The target, a TonB C-terminal domain-containing protein from Chondromyces crocatus: MTGDVPKIDQKLAKLTDKIATCIADHGGLSAKSATLKLQFLVRTTGRAESVEIASKKSISDEAAQCVRTLLKGRSVGTPSDDPTGVTLTITLKPR

The starting binder, a nanobody: DVQLVESGGGLVQPGGSLRLSCAASESSFNNYIMAWYRQGPGEQRELVAVITSSGTPHYADSVKGRFTISRDNAKNMVYLLMSNLRPEDTAVYYCNRLWEDPWGQGTQVTVSS

Here is the predicted structure of the unmutated complex.
């Protein structure tokens, strides 16, 4: 993996409750599992930029946009290279 | 699965120009941030340029002002126009969906004085 953001897992873990709220507020989950793939860039600021929804399965457009908005501008850690690209795959299960 | 095929590399003198092309096998390409990477002899693969799904480019400092990334979503193509080439630009160039499998074979660019 070229282009690493060493503390990204710790930073994203703090968003778990907010991601769950995005899902709940916008229709919840209607399937056994759902996936959301996002991509973004991290520059020297350490913040997520150019956040894109690359694909989704079993998630509403509104819920996906809610999660995208949570990530825009979020501090995700200092990247190893400028710019660094990140692909984030979120797997969601009903509970 | 997506297939990525790079082309357009070759041998060029310093100061010269080349245009690299990347063909993607699927229209799902349209939603992805796409990037060009390069790997020089004995070096790690490094990011050169990225372009968002809407066409906004970003560049590594080492190529800023000399390279231009672009895309044609209707044709599932990404391009890298390289100008004012230097010997240190010698590398195998790869396009990719932001460091995600699969990778193509790459295309060799050699800049020789």
């Amino acid at each position: 993996m070229t282009g690493d953001v060493p503390k990204i897992d710790q930073k994203l873990a703090k968003l778990t409750d907010k991601i769950a709220t995005c899902i709940a507020d916008h229709g919840g989950l209607s399937a056994k599992s759902a996936t959301l793939k996002l991509q973004f860039l991290v520059r020297t600021t350490g913040r997520a930029e150019s956040v894109e929804i690359a694909s989704k399965k079993s998630i509403s457009d509104e819920a996906a946009q809610c999660v995208r908005t949570l990530l825009k501008g979020r501090s995700v850690g200092t990247p190893s290279d400028d710019p660094t690209g990140v692909t984030l795959t979120i797997t969601l299960k009903p509970r | 699965d997506v297939q990525l095929v790079e082309s357009g590399g070759g041998l060029v003198q310093p100061g010269g120009s080349l245009r690299l092309s990347c063909a993607a096998s699927e229209s799902s390409f349209n939603n992805y941030i796409m990037a060009w990477y390069r790997q020089g002899p004995g070096e790690q693969r490094e990011l050169v340029a990225v372009i968002t799904s809407s066409g906004t480019p970003h560049y590594a400092d080492s190529v800023k002002g000399r390279f231009t990334i672009s895309r044609d979503n209707a044709k599932n193509m990404v391009y890298l126009l390289m100008s004012n080439l230097r010997p240190e630009d010698t590398a195998v160039y790869y396009c990719n969906r932001l460091w995600e499998d699969p990778w193509g074979q790459g295309t060799q660019v050699t800049v020789s004085s």

The site centers on the target's strands, around K37, Q39, L41, E52, A54 and T84 to T87, with loop residues such as T2, R43, D82 and P83 nearby. All three of the nanobody's CDR loops and some framework reach it. Numbering is sequential along each chain, with no antibody scheme. Every structure and binding effect here is inferred by computation, and none is observed. Each mutant is made from, and compared with, the working design, meaning the best so far.

What does H58L do in the binder's CDR2, where histidine rests against the target's L41? Predicted affinity is about the same, and the starting sequence remains the working design. Leucine touches the target's R43 and P83 instead, apparently an even trade.

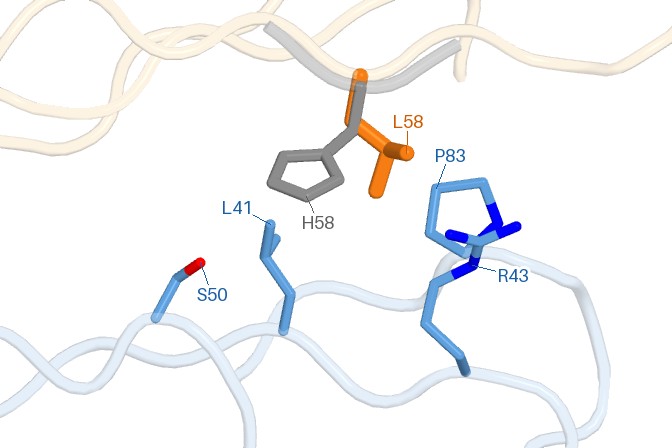
H58L near target L41, R43 and P83, with the old side chain gray, the new one orange and the target's residues blue. Throughout, dashed lines are the polar contacts of just the one model drawn; the discussion ignores those that don't recur across predictions.

What if I33D, Y59S and R97D come together? The binder's I33 lies against the target's Q39 and E52, its Y59 grazes R43 and P83, and its R97 sits near the like-charged K37; both I33 and R97 hydrogen-bond to Q39 through the backbone. Computed binding goes down. No reliable binding arrangement emerges, and the blame cannot be divided among the three.

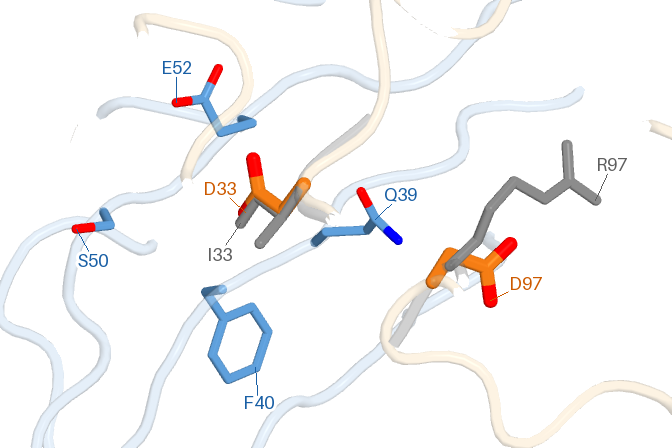
I33D and R97D, laid onto the earlier design's pose, with target Q39, F40, S50 and E52.

How about Y32M in CDR1, replacing a tyrosine that leans on the target's Q39 and A54? The substitution is computed to be unfavorable. The mutant's placement is uncertain, but a flexible methionine may be a poor stand-in for a flat, rigid ring.

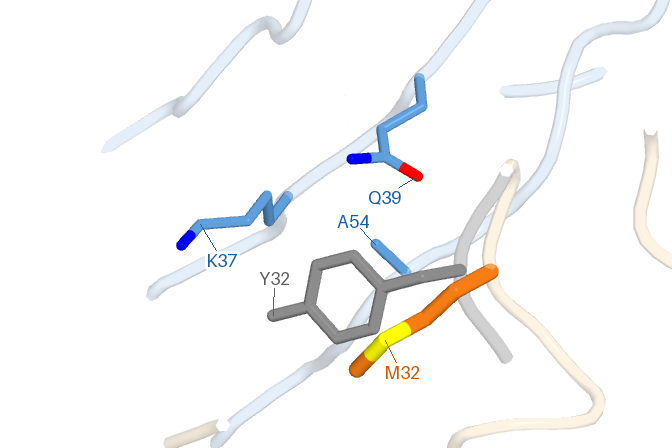
Y32M with target K37, Q39 and A54.

And I33D alone, replacing the isoleucine beside the target's Q39 and E52? Predicted affinity is lower, with no dependable geometry to inspect. Aspartate gives up nonpolar surface and would put a negative charge near E52, and either could be costly.

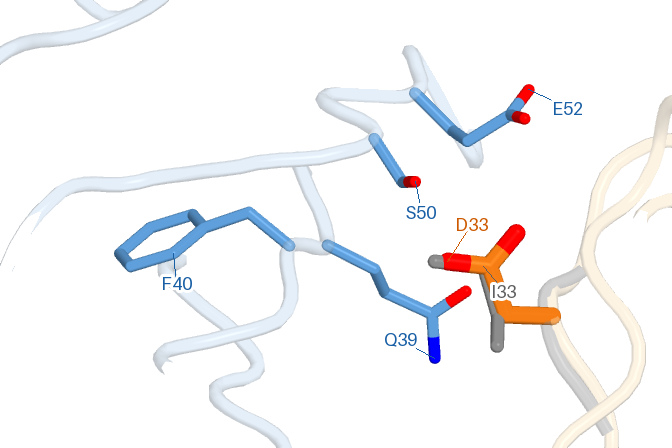
I33D, laid onto the earlier design's pose, with target Q39, F40, S50 and E52.

What follows from R97M, L98Y and E100R in CDR3? The binder's R97 bonds through its backbone to the target's Q39, its L98 touches Q39 and G85, and its E100 forms a salt bridge with K37. The combination is expected to hurt, and the complex cannot be modelled with confidence. Arginine at 100 could repel K37, though this mutant does not isolate that effect.

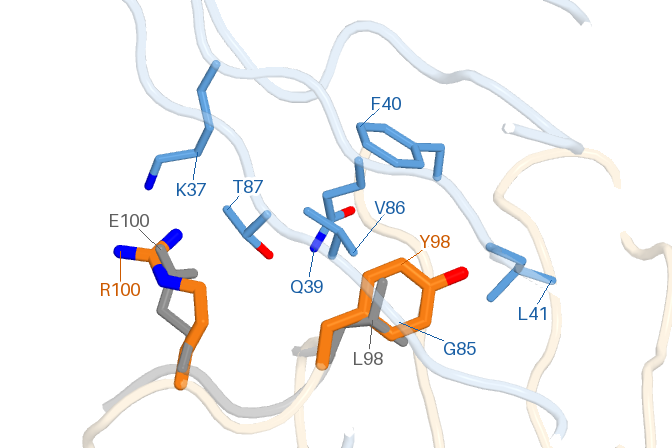
L98Y and E100R, laid onto the earlier design's pose, with target K37, Q39 and G85 to T87.

What does I33F make of the binder's spot against the target's Q39 and E52? Computed binding goes up, and this becomes the working design. Phenylalanine keeps both contacts and the backbone bond to Q39, while also reaching the target's F40, L41 and S50. The ring's broader coverage seems to outweigh a lost hydrogen bond between the binder's S53 and the target's E52.

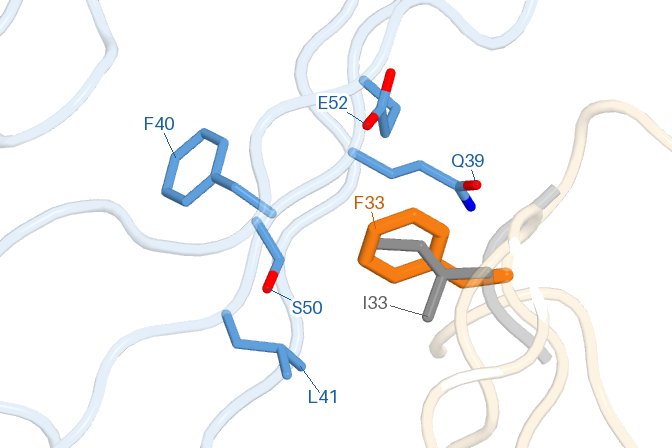
I33F with target Q39, F40, L41, S50 and E52.

What happens with E100S, where the binder's glutamate pairs with the target's K37? Predicted affinity is lower. Serine makes no lasting contact, so the salt bridge probably goes uncompensated, even though the binder's R97 is no longer close to the like-charged K37.

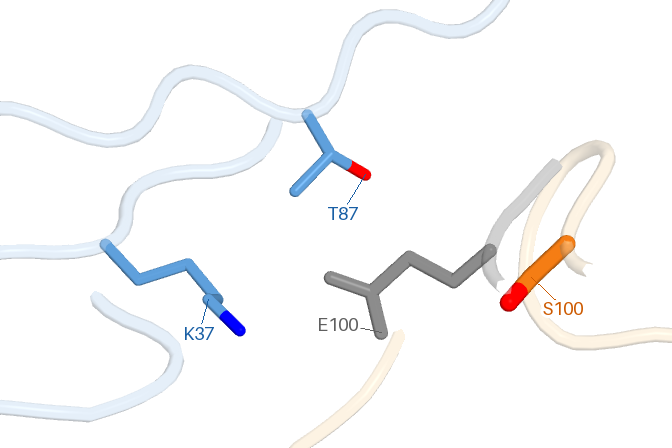
E100S with target K37 and T87.

How do Y32H, F33Q and T52L fare together? The binder's Y32 now touches the target's K37 and A54, its F33 spans Q39 to L41, S50 and E52, and its T52 just brushes S50. Computed binding goes down sharply, leaving no trustworthy model of the complex. Losing the phenylalanine is a plausible cause, but the other substitutions may contribute.

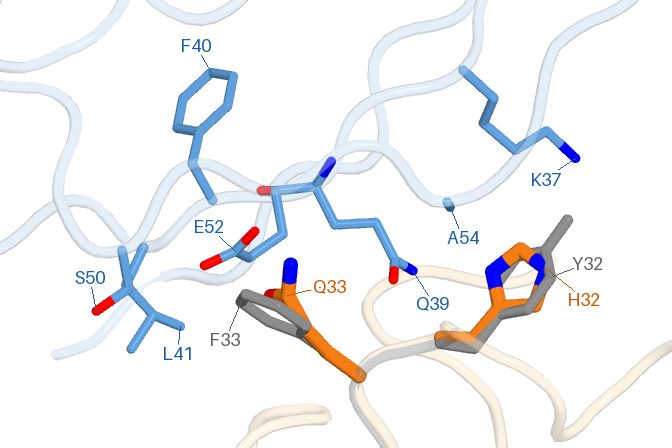
F33Q and Y32H, laid onto the earlier design's pose, with target K37, Q39, L41, E52 and A54.

What about L98I? The binder's leucine now nestles against the target's Q39, G85 and V86, with a backbone hydrogen bond to T87. The substitution is expected to hurt. Isoleucine retains only G85; elsewhere, the binder's F33 loses L41 and its D61 nears the like-charged D82. The two side chains are isomers, so branching next to the backbone probably spoils the fit.

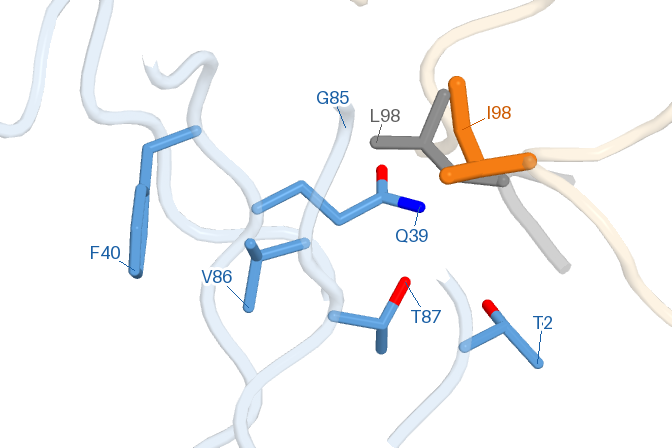
L98I with target Q39, G85, V86 and T87.

What does W99H do, given that the binder's tryptophan rests on the target's T2? Computed binding is essentially unchanged, and the working design stays. Histidine only skims T2, which suggests that the tryptophan's contact brings little net benefit.

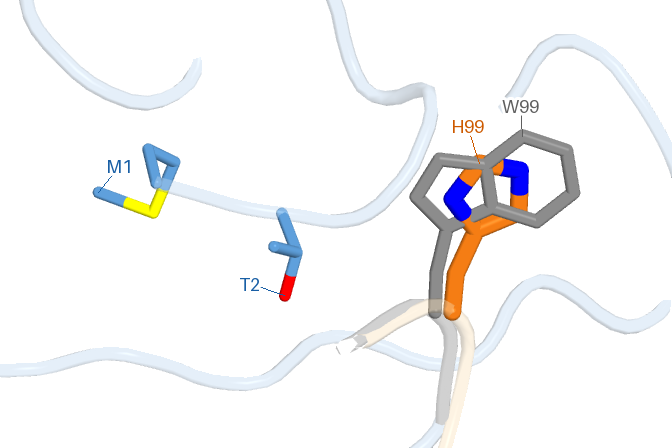
W99H with target M1 and T2.

Now what of F29I, H58L and E100L together? The binder's F29 has no regular partner on the target, its H58 touches L41, and its E100 holds the salt bridge to K37. Predicted affinity is higher, and all three carry forward. I29 still makes no contact, L58 covers the target's L41, R43 and P83, and L100 lies on T87. The binder's Y32 and R97 are no longer near K37. Leucine at 100 may repay the lost salt bridge with packing, as serine could not, but no single substitution can take the credit.

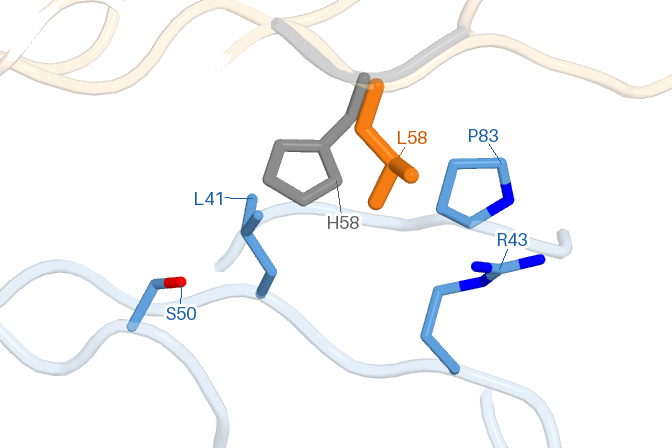
H58L with target L41, R43, S50 and P83.

Where does W99G lead, exchanging the tryptophan on the target's T2 for glycine? It is computed to be strongly favorable and joins the working design. Glycine has no steady contact of its own, but the interface shifts. The binder's L58 trades the target's R43 for T84, and its D61 settles against D82 with a backbone hydrogen bond. Its K64 leaves the like-charged R43, and its L98 loses Q39. Perhaps glycine's flexibility or lack of bulk lets the nanobody reseat itself in a way neither ring allows.

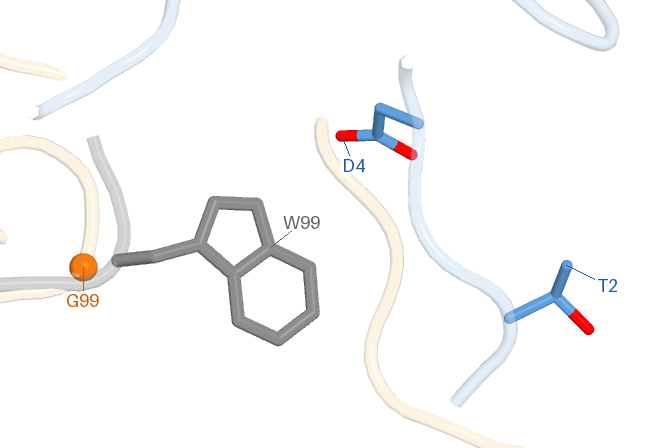
W99G with target T2 and D4.

What comes of Y32D, S53T and L58K? The binder's Y32 sits on the target's A54, its S53 grazes E52, and its L58 meets L41, P83 and T84. Predicted affinity is far lower, and no credible docking results. Two packing residues become charged at once, which may be the trouble, although their effects cannot be separated from that of S53T.

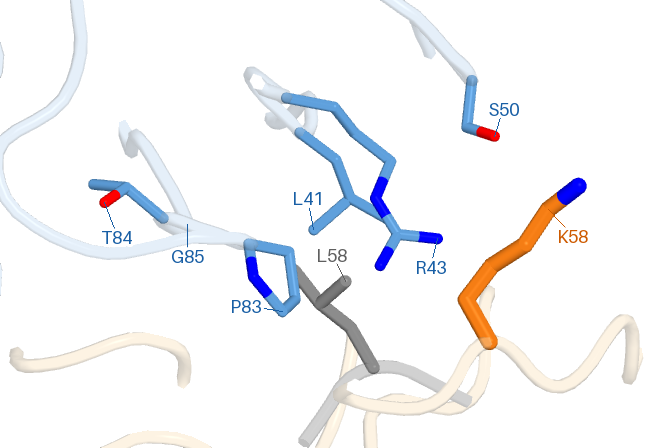
L58K with target L41, R43, P83 and T84.

How does S53F fare, at a CDR2 serine in only light contact with the target's E52? It is computed to be strongly unfavorable. With the mutant's position unresolved, the reason is a guess: there may be no room for a large ring here.

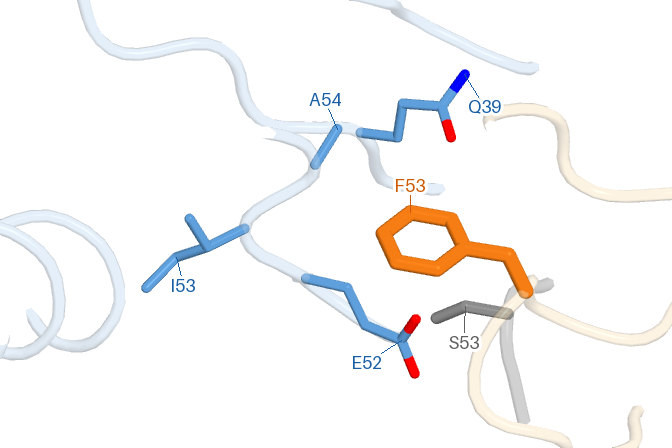
S53F with target Q39, E52, I53 and A54.

And F33V, where the binder's ring covers the target's Q39, F40, L41 and E52? Computed binding goes down steeply, and the model settles on no clear complex. Valine is nonpolar but probably too short to span this patch, in keeping with phenylalanine's predicted advantage over isoleucine.

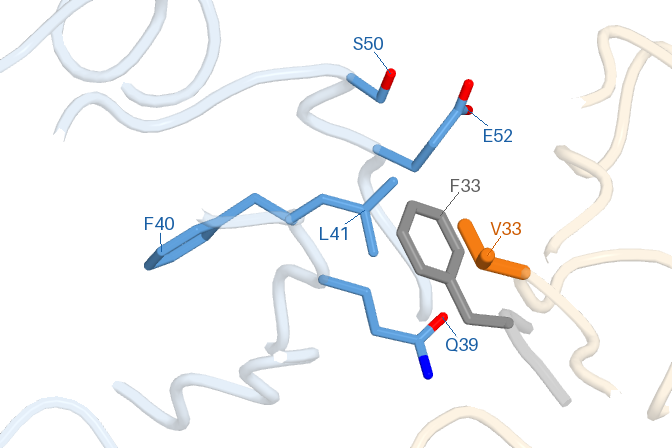
F33V with target Q39, F40, L41, S50 and E52.

What does R97N do, when the binder's arginine holds the target only by a backbone bond to Q39? The substitution is expected to hurt badly. That bond survives and the binder's L98 regains Q39, but its L58 loses T84 and its D61 loses the hydrogen bond to D82, along with their like-charge proximity. The local contacts do not explain so large a drop; arginine may help shape CDR3 and so orient the whole binder.

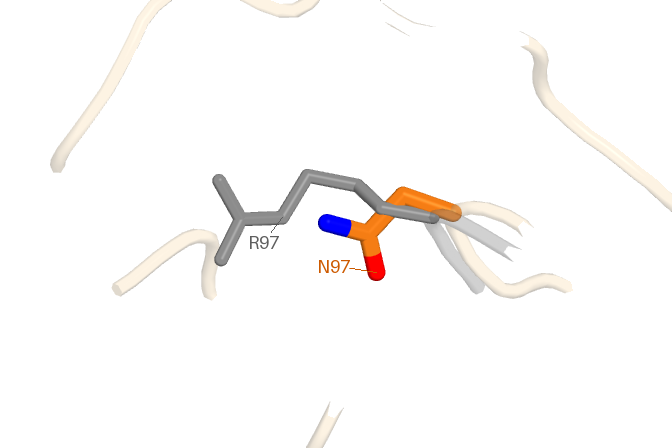
R97N, with no target residue close enough to be drawn.

The best design overall carries F29I, I33F, H58L, W99G and E100L, with a confidently modelled interface and far higher predicted affinity than the start: DVQLVESGGGLVQPGGSLRLSCAASESSINNYFMAWYRQGPGEQRELVAVITSSGTPLYADSVKGRFTISRDNAKNMVYLLMSNLRPEDTAVYYCNRLGLDPWGQGTQVTVSS

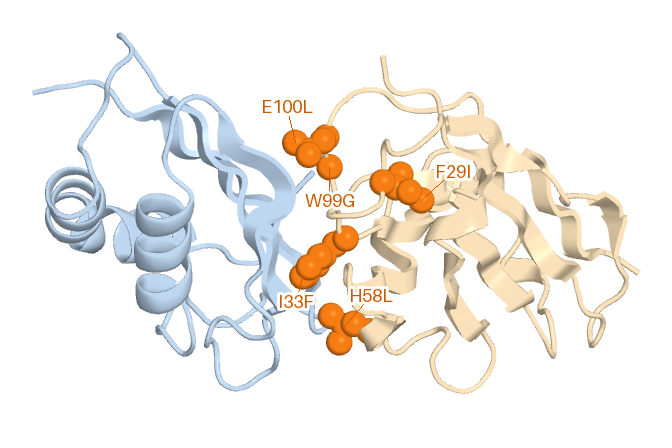
The whole final complex, with the target pale blue, the binder pale orange and side chains that differ from the start as orange spheres.

So what does this target want from a binder? The predictions favor nonpolar packing on its strands, anchored by backbone hydrogen bonds from binder positions 33 and 97 to the target's Q39, and from 98 to T87. They favor phenylalanine at 33 across the target's Q39 to L41 and E52, tyrosine at 32 on A54, and leucine at 98 against G85 and V86. Glycine is preferred at 99 and arginine at 97, both apparently for indirect reasons. Leucines fit at 58, on the target's L41, P83 and T84, and at 100, on K37 and T87, though their individual benefit is not established.

The predictions argue against a small or acidic side chain at binder position 33, methionine at 32, a bulky ring at 53, isoleucine at 98, asparagine at 97, and dropping the salt bridge at 100 with no contact to replace it.